# Nanobody recognition of a Copia-like domain from Marchantia polymorpha

The target, a retrotransposon Copia-like N-terminal domain-containing protein (possibly one domain of it): MGLAKMEIERFNGKGDFALWRQRMKAILVQMKISKTIDPEAKHAESITAEDKAEMNELAYSTIGLYLGDKVLREVANEKTAIGVWAKL

The starting binder, a 118-residue nanobody (VHH): EVQLQASGGGLVQPGGSLRLSCAASGIVSSIRMMSWYRQAPGKQREVVATIARSGSTFYQDSVEGRFTISRDMAKNTVYLQMNSLKPEDTAVYFCNAKLGSGIGDHYWGQGTQVTVSS

Here is the predicted structure of the unmutated complex.
């Protein structure tokens, strides 16, 4: 039972980007980290800079799981979740 | 360059508890986050809990308060203590390690089946 048997459709630059984007956002909402991809989001004042950095890294790495290799290369220079999200 | 071995799954009744283990070997010093994911039949794979190198923990809303992720640094092992289990928690659980700061550096363990059935 390897990863290949469990893979979810990844975005490879083709297909319904709007649907993929919707599903990706839903995942981030369930993880309570969707603010990492919203440029107008406001974090509670009690959230530390360290917590924001960890949330960003989690969102960033999670988005990467659902991207195909070619798309990954195109966003590889982006260092933040919001940067990857905006470039897609 | 990192191998992950997950264990501890099984069959339990609703309200029961299980503890999953994920032992990491290889070049473990590069691991920045370790996570548990799960995938139920016909559903999308989802993150359950994450522990960062700093010790910060993150949980999916539906398991917060019932599941606890922890680690033993000496053993390079991450645990998921699952309490108050519900039939909705039935899934194959996977351990994941995120290495480095790159977007795509993930390693996966084999899945372990958790079944919650009355």

The site is mostly helical. Target E50, D51, E54 and E57 form an acidic stretch beside nonpolar M31, I33, M55 and L58, and the surface continues through Y60, S61, G64 and L65 toward L72, V75 and V84. The starting nanobody meets the acidic stretch and L58 with CDR1 and CDR2, and the Y60 region with CDR3. Its framework touches target M31, K32 and L65.

All structures and binding outcomes here are computed predictions, not measurements. Each variant is made from, and compared with, the best design so far, called the template. Numbering runs sequentially along each chain, without an antibody scheme, and edits always refer to the binder.

## 1. M33R

M33R, in CDR1, is expected to reduce affinity. The original methionine lies against target E54, E57 and L58, whereas the variant cannot be placed reliably on the target. Arginine might seem a natural partner for the glutamates, but this position also covers a leucine and may be too enclosed for a charged group.

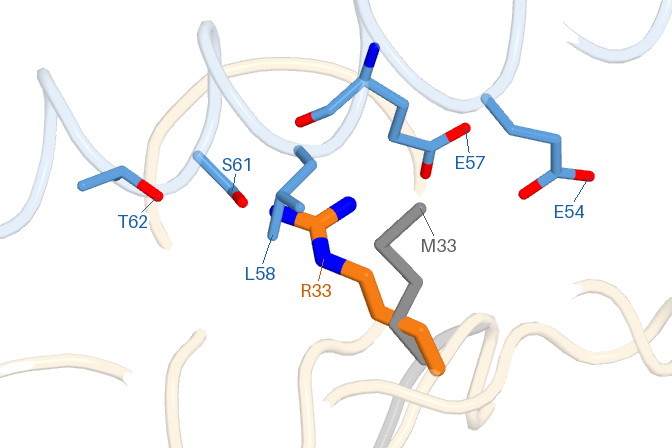
M33R overlaid on the template's pose near target E54, E57 and L58, with the old side chain gray, the new one orange and target residues blue. In every panel, a dashed line is a polar contact in that particular model; the description keeps to bonds found in a majority of the models.

## 2. T50Y

Predicted binding is weaker with T50Y in CDR2. The small threonine rests on target L58, and with tyrosine the model finds no dependable binding arrangement. A plausible reading is that there is too little room here for an aromatic ring.

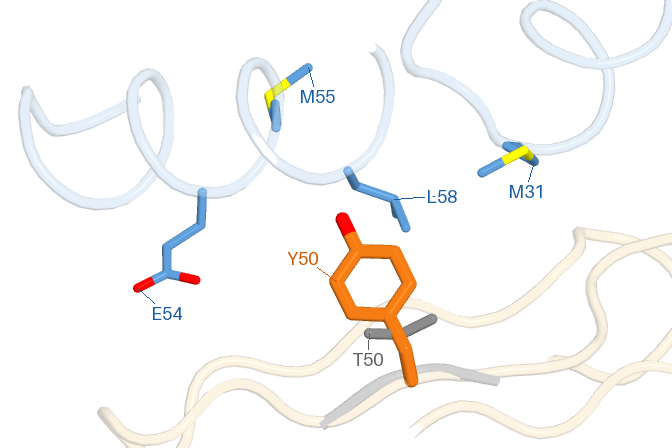
T50Y overlaid on the template's pose, with target M31, E54, M55 and L58.

## 3. G100N

The CDR3 edit G100N underperforms in silico. Glycine only grazes target E57, and the variant's placement is uncertain, so contacts do not explain the loss. The loop may depend on a backbone shape that glycine adopts more easily.

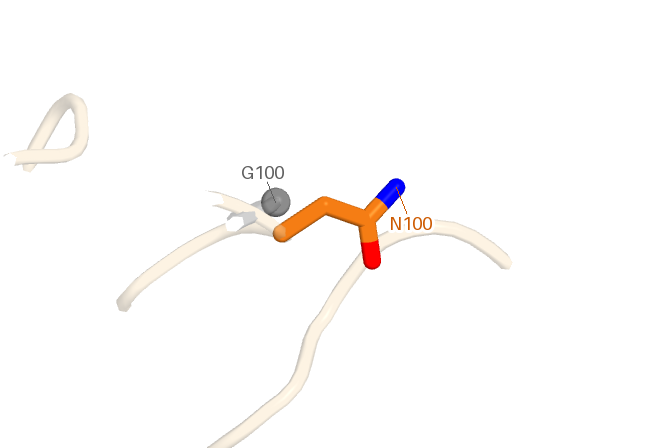
G100N overlaid on the template's pose, with no target residue close enough to draw.

## 4. M33K and T50V

Together, M33K in CDR1 and T50V in CDR2 are expected to hurt binding. Both original residues touch target L58, and the variant has no trustworthy docked structure. Lysine brings a charge to position 33, as arginine did, while valine keeps threonine's size but removes its hydroxyl. Either could be responsible.

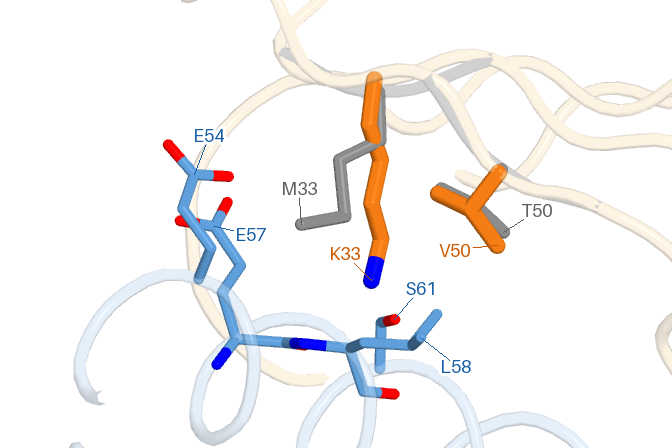
M33K and T50V overlaid on the template's pose, with target E54, E57, L58 and S61.

## 5. T50W and S101I

Predicted affinity is lower when T50W in CDR2 is combined with S101I in CDR3. In the template, the threonine contacts target L58 and the serine merely brushes target Y60. The variant's position is unresolved. Crowding by tryptophan would agree with the tyrosine result, although S101I may also contribute.

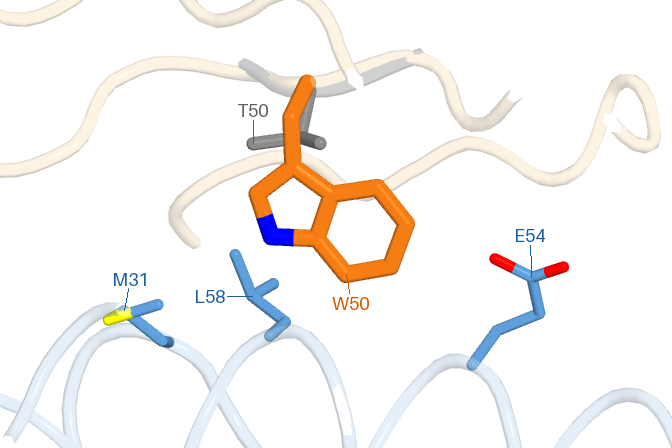
T50W overlaid on the template's pose, with target M31, E54 and L58.

## 6. S54R and S56R

The CDR2 pair S54R and S56R is expected to enhance affinity. Both serines make only glancing contact with target E54. Binder R54 now lies along target E50 and E54 and forms salt bridges with D51 and E54, while binder R56 both touches and pairs with target D51.

Long, positive side chains appear to reach carboxylates that the serines could not. The gain belongs to the pair, and both edits enter the template.

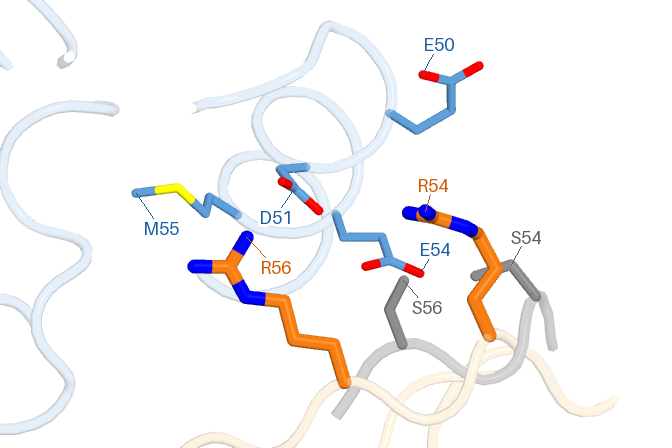
S54R and S56R beside target E50, D51, E54 and M55.

## 7. G102Y

G102Y, in CDR3, leaves predicted affinity about the same. Glycine scarcely meets target Y60, whereas tyrosine settles against target A76. Binder S101 also gains a backbone hydrogen bond to target Y60, and binder I103 reaches target V75. These additions bring no evident net benefit, and the template keeps its glycine.

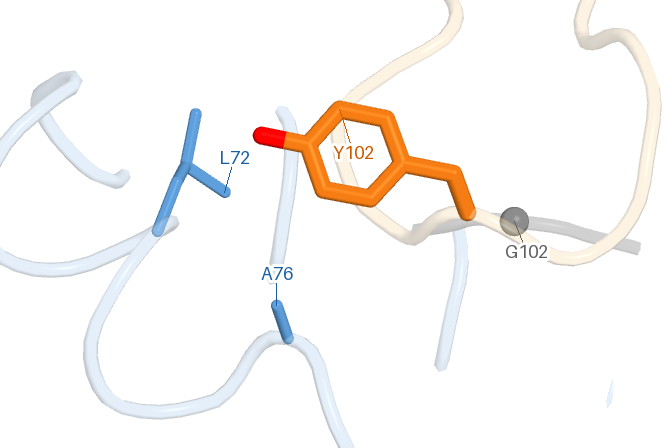
G102Y beside target L72 and A76.

## 8. R56Q

The variant carrying R56Q in CDR2 underperforms in silico. Arginine forms a salt bridge with target D51, and with glutamine the complex can no longer be modelled with confidence. Glutamine can make hydrogen bonds but is shorter and neutral, which suggests that charge and reach matter here.

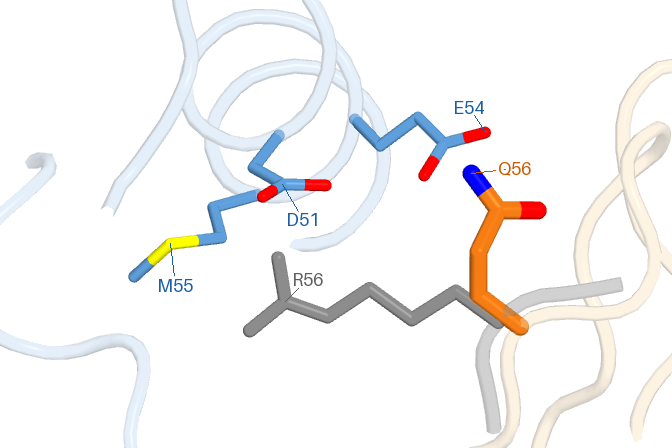
R56Q overlaid on the template's pose, with target D51, E54 and M55.

## 9. R54K and I103S

R54K in CDR2 with I103S in CDR3 gives weaker predicted binding. Lysine forms a salt bridge with target E50 but gives up arginine's bridges to D51 and E54. Isoleucine nestles among target Y60, G64, L72 and V84, of which serine retains only Y60. Both polar and nonpolar contacts change, so the cost cannot be assigned to one edit.

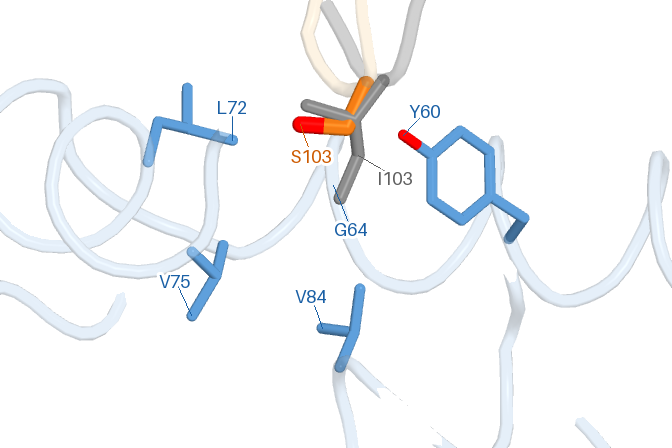
I103S beside target Y60, G64, L72, V75 and V84.

## 10. I103T

On its own, I103T is expected to reduce affinity. Threonine at this CDR3 position keeps contact with target Y60 but loses G64, L72 and V84, and binder framework Q39 parts from target M6. Threonine is branched like isoleucine, yet smaller and polar. As with serine, it probably leaves a hydrophobic hollow underfilled.

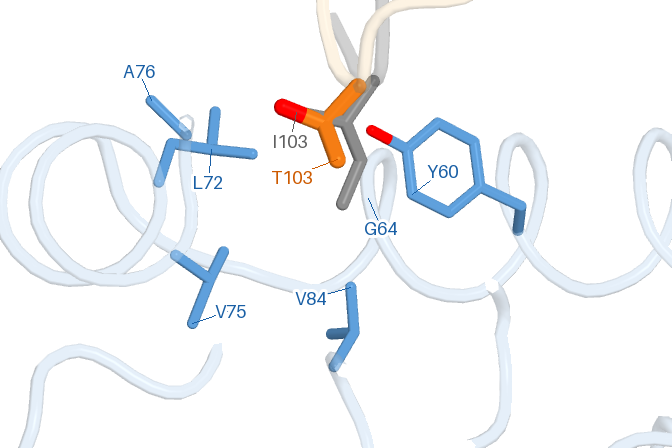
I103T beside target Y60, G64, L72, V75, A76 and V84.

## 11. R32N and R56F

Predicted affinity falls with R32N in CDR1 and R56F in CDR2. The arginines' salt bridges to target E57 and D51, respectively, disappear. Asparagine hardly reaches E57, while phenylalanine lies on target E54 and M55 and makes a backbone hydrogen bond to E54.

Elsewhere, binder F58 shifts from target I33 and M55 toward M31, and binder D61 loses its backbone hydrogen bond with target Q30. Binder I103 gains contact with target V75, and binder H106 a hydrogen bond to target S61. The new contacts seem not to repay the lost ones, though the edits' shares are unknown.

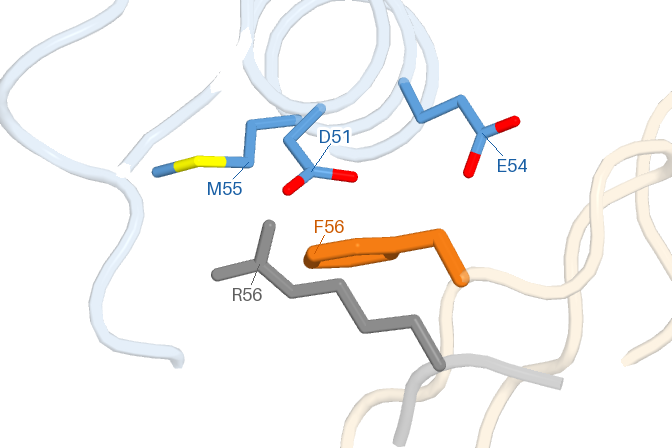
R56F beside target D51, E54 and M55.

## 12. M33L

M33L, in CDR1, outperforms the template in silico. Leucine touches target E57 and L58, just as methionine does in this template, and binder H106 gains a hydrogen bond to target S61. The local contacts do not account for the gain. Leucine may preserve the nonpolar cover that arginine and lysine would disturb, with less flexibility to lose on binding than methionine. It is carried forward.

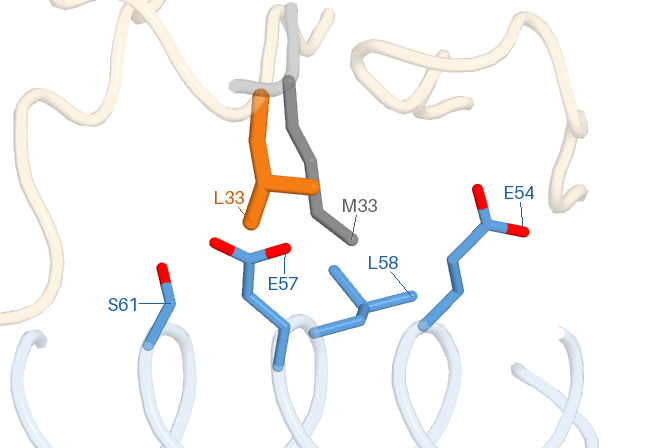
M33L beside target E54, E57, L58 and S61.

## 13. A52L

Predicted binding is stronger with A52L in CDR2. Both alanine and leucine rest against target E54, but the surroundings adjust: binder R56 gains a salt bridge with that glutamate, while binder R54 stops lying against it. Binder R32 and L33 also lose their close packing with target E57.

The larger side chain may cover the glutamate's hydrocarbon stem better and help orient it toward binder R56. L52 joins the template.

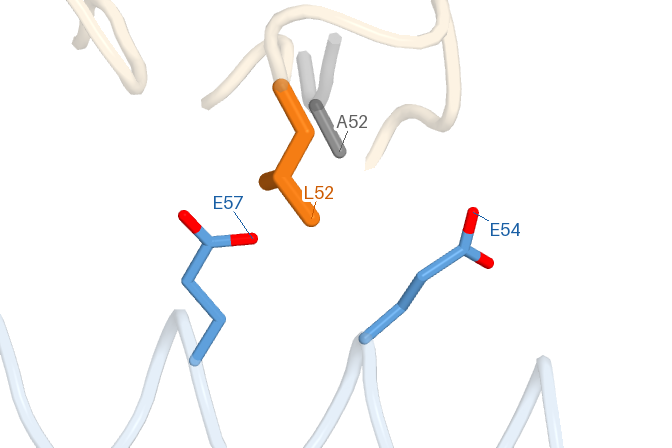
A52L beside target E54 and E57.

## 14. F58E and K98I

F58E in CDR2 together with K98I in CDR3 is expected to hurt binding severely. The phenylalanine spans target I33, E54, M55 and L58, and the lysine leans on target S61. No credible pose emerges for the variant. Putting a negative charge on a largely nonpolar patch, next to a target glutamate, is a likely cause, but K98I is not tested separately.

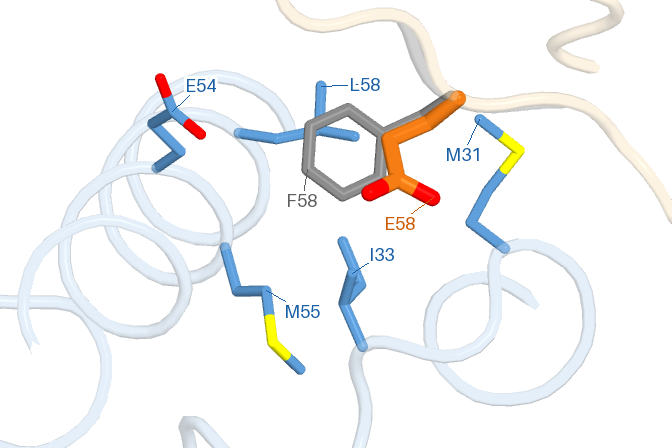
F58E overlaid on the template's pose, with target M31, I33, E54, M55 and L58.

## 15. S101V

With S101V in CDR3, predicted binding is essentially unchanged. Valine, like serine, only skims target Y60, although binder R32 regains close packing with target E57. The position seems too peripheral for a small nonpolar group to matter, and serine stays.

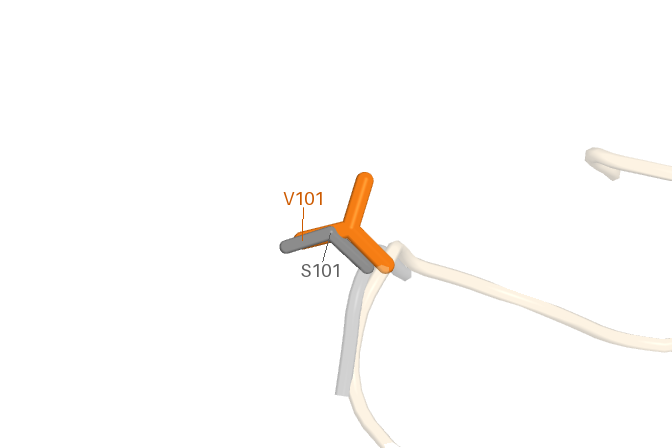
S101V, with no target residue close enough to draw.

## 16. D105N

The CDR3 edit D105N is expected to help binding. Neither aspartate nor asparagine keeps a steady contact with the target, so direct interactions offer no explanation. Removing a negative charge might ease the approach to an acidic surface or alter the loop's preferred shape. The template takes on N105.

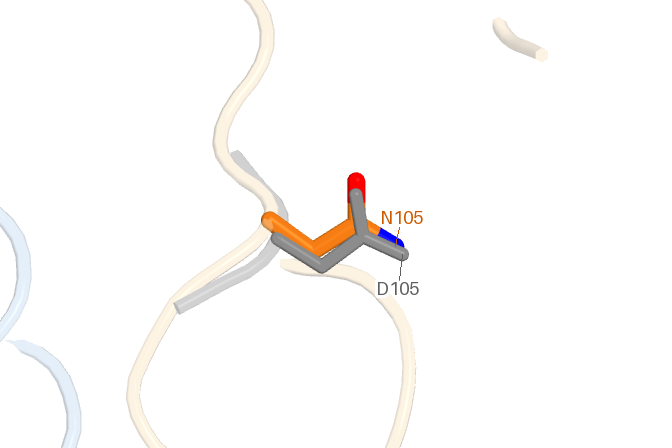
D105N, with no target residue near enough to be shown.

## 17. R32A and R54S

Predicted affinity is lower for R32A in CDR1 combined with R54S in CDR2. Alanine cannot maintain the salt bridge with target E57, and serine trades the bridge with target E50 for a hydrogen bond to target E54. Binder framework R45 gains a contact with target E7. The result fits a preference for positive charge along the acidic stretch, without showing which arginine matters more.

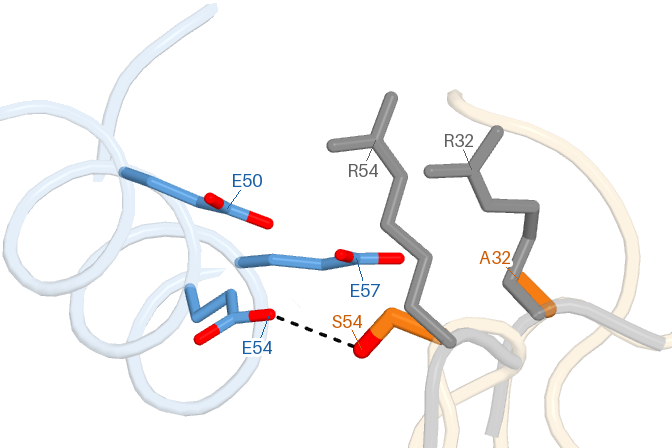
R32A and R54S beside target E50, E54 and E57.

## What the target asks of a binder

The best design is variant 16, which carries M33L, A52L, S54R, S56R and D105N: EVQLQASGGGLVQPGGSLRLSCAASGIVSSIRLMSWYRQAPGKQREVVATILRRGRTFYQDSVEGRFTISRDMAKNTVYLQMNSLKPEDTAVYFCNAKLGSGIGNHYWGQGTQVTVSS

Its predicted binding is far stronger than that of the starting nanobody, and its modelled interface is of moderate confidence.

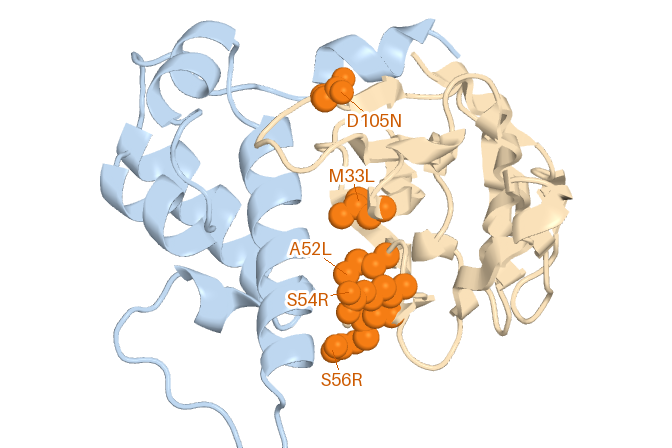
The final complex, with the target pale blue, the binder pale orange and side chains that differ from the start as orange spheres.

The predictions favor long, positive side chains facing the acidic stretch. Binder R32 pairs with target E57, binder R54 with target E50, and binder R56 with target D51 and E54. Position 56 has the most direct support, since the other two change only in combinations.

Beside these charges, the predictions favor nonpolar residues of suitable size: leucine at binder positions 33 and 52, and phenylalanine at 58 over target I33, M55 and L58. Small binder T50 is best retained against target L58. In CDR3, isoleucine at 103 fits among target Y60, G64, L72 and V75, while binder K98 and H106 meet target S61. Glycine is preferred to asparagine at binder position 100, and asparagine to aspartate at 105.

The framework also contributes in the model, although no edit tests it. Binder Y37 and W108 cover target L65, binder V47 meets target M31, and binder D61 and E64 pair with target K32.

The predictions argue against charge at binder position 33, aromatic bulk at 50, small polar residues at 103, loss of the arginines and, with less certain attribution, an acid at 58. Valine at 101 and tyrosine at 102 bring no evident predicted gain, even where they add contacts.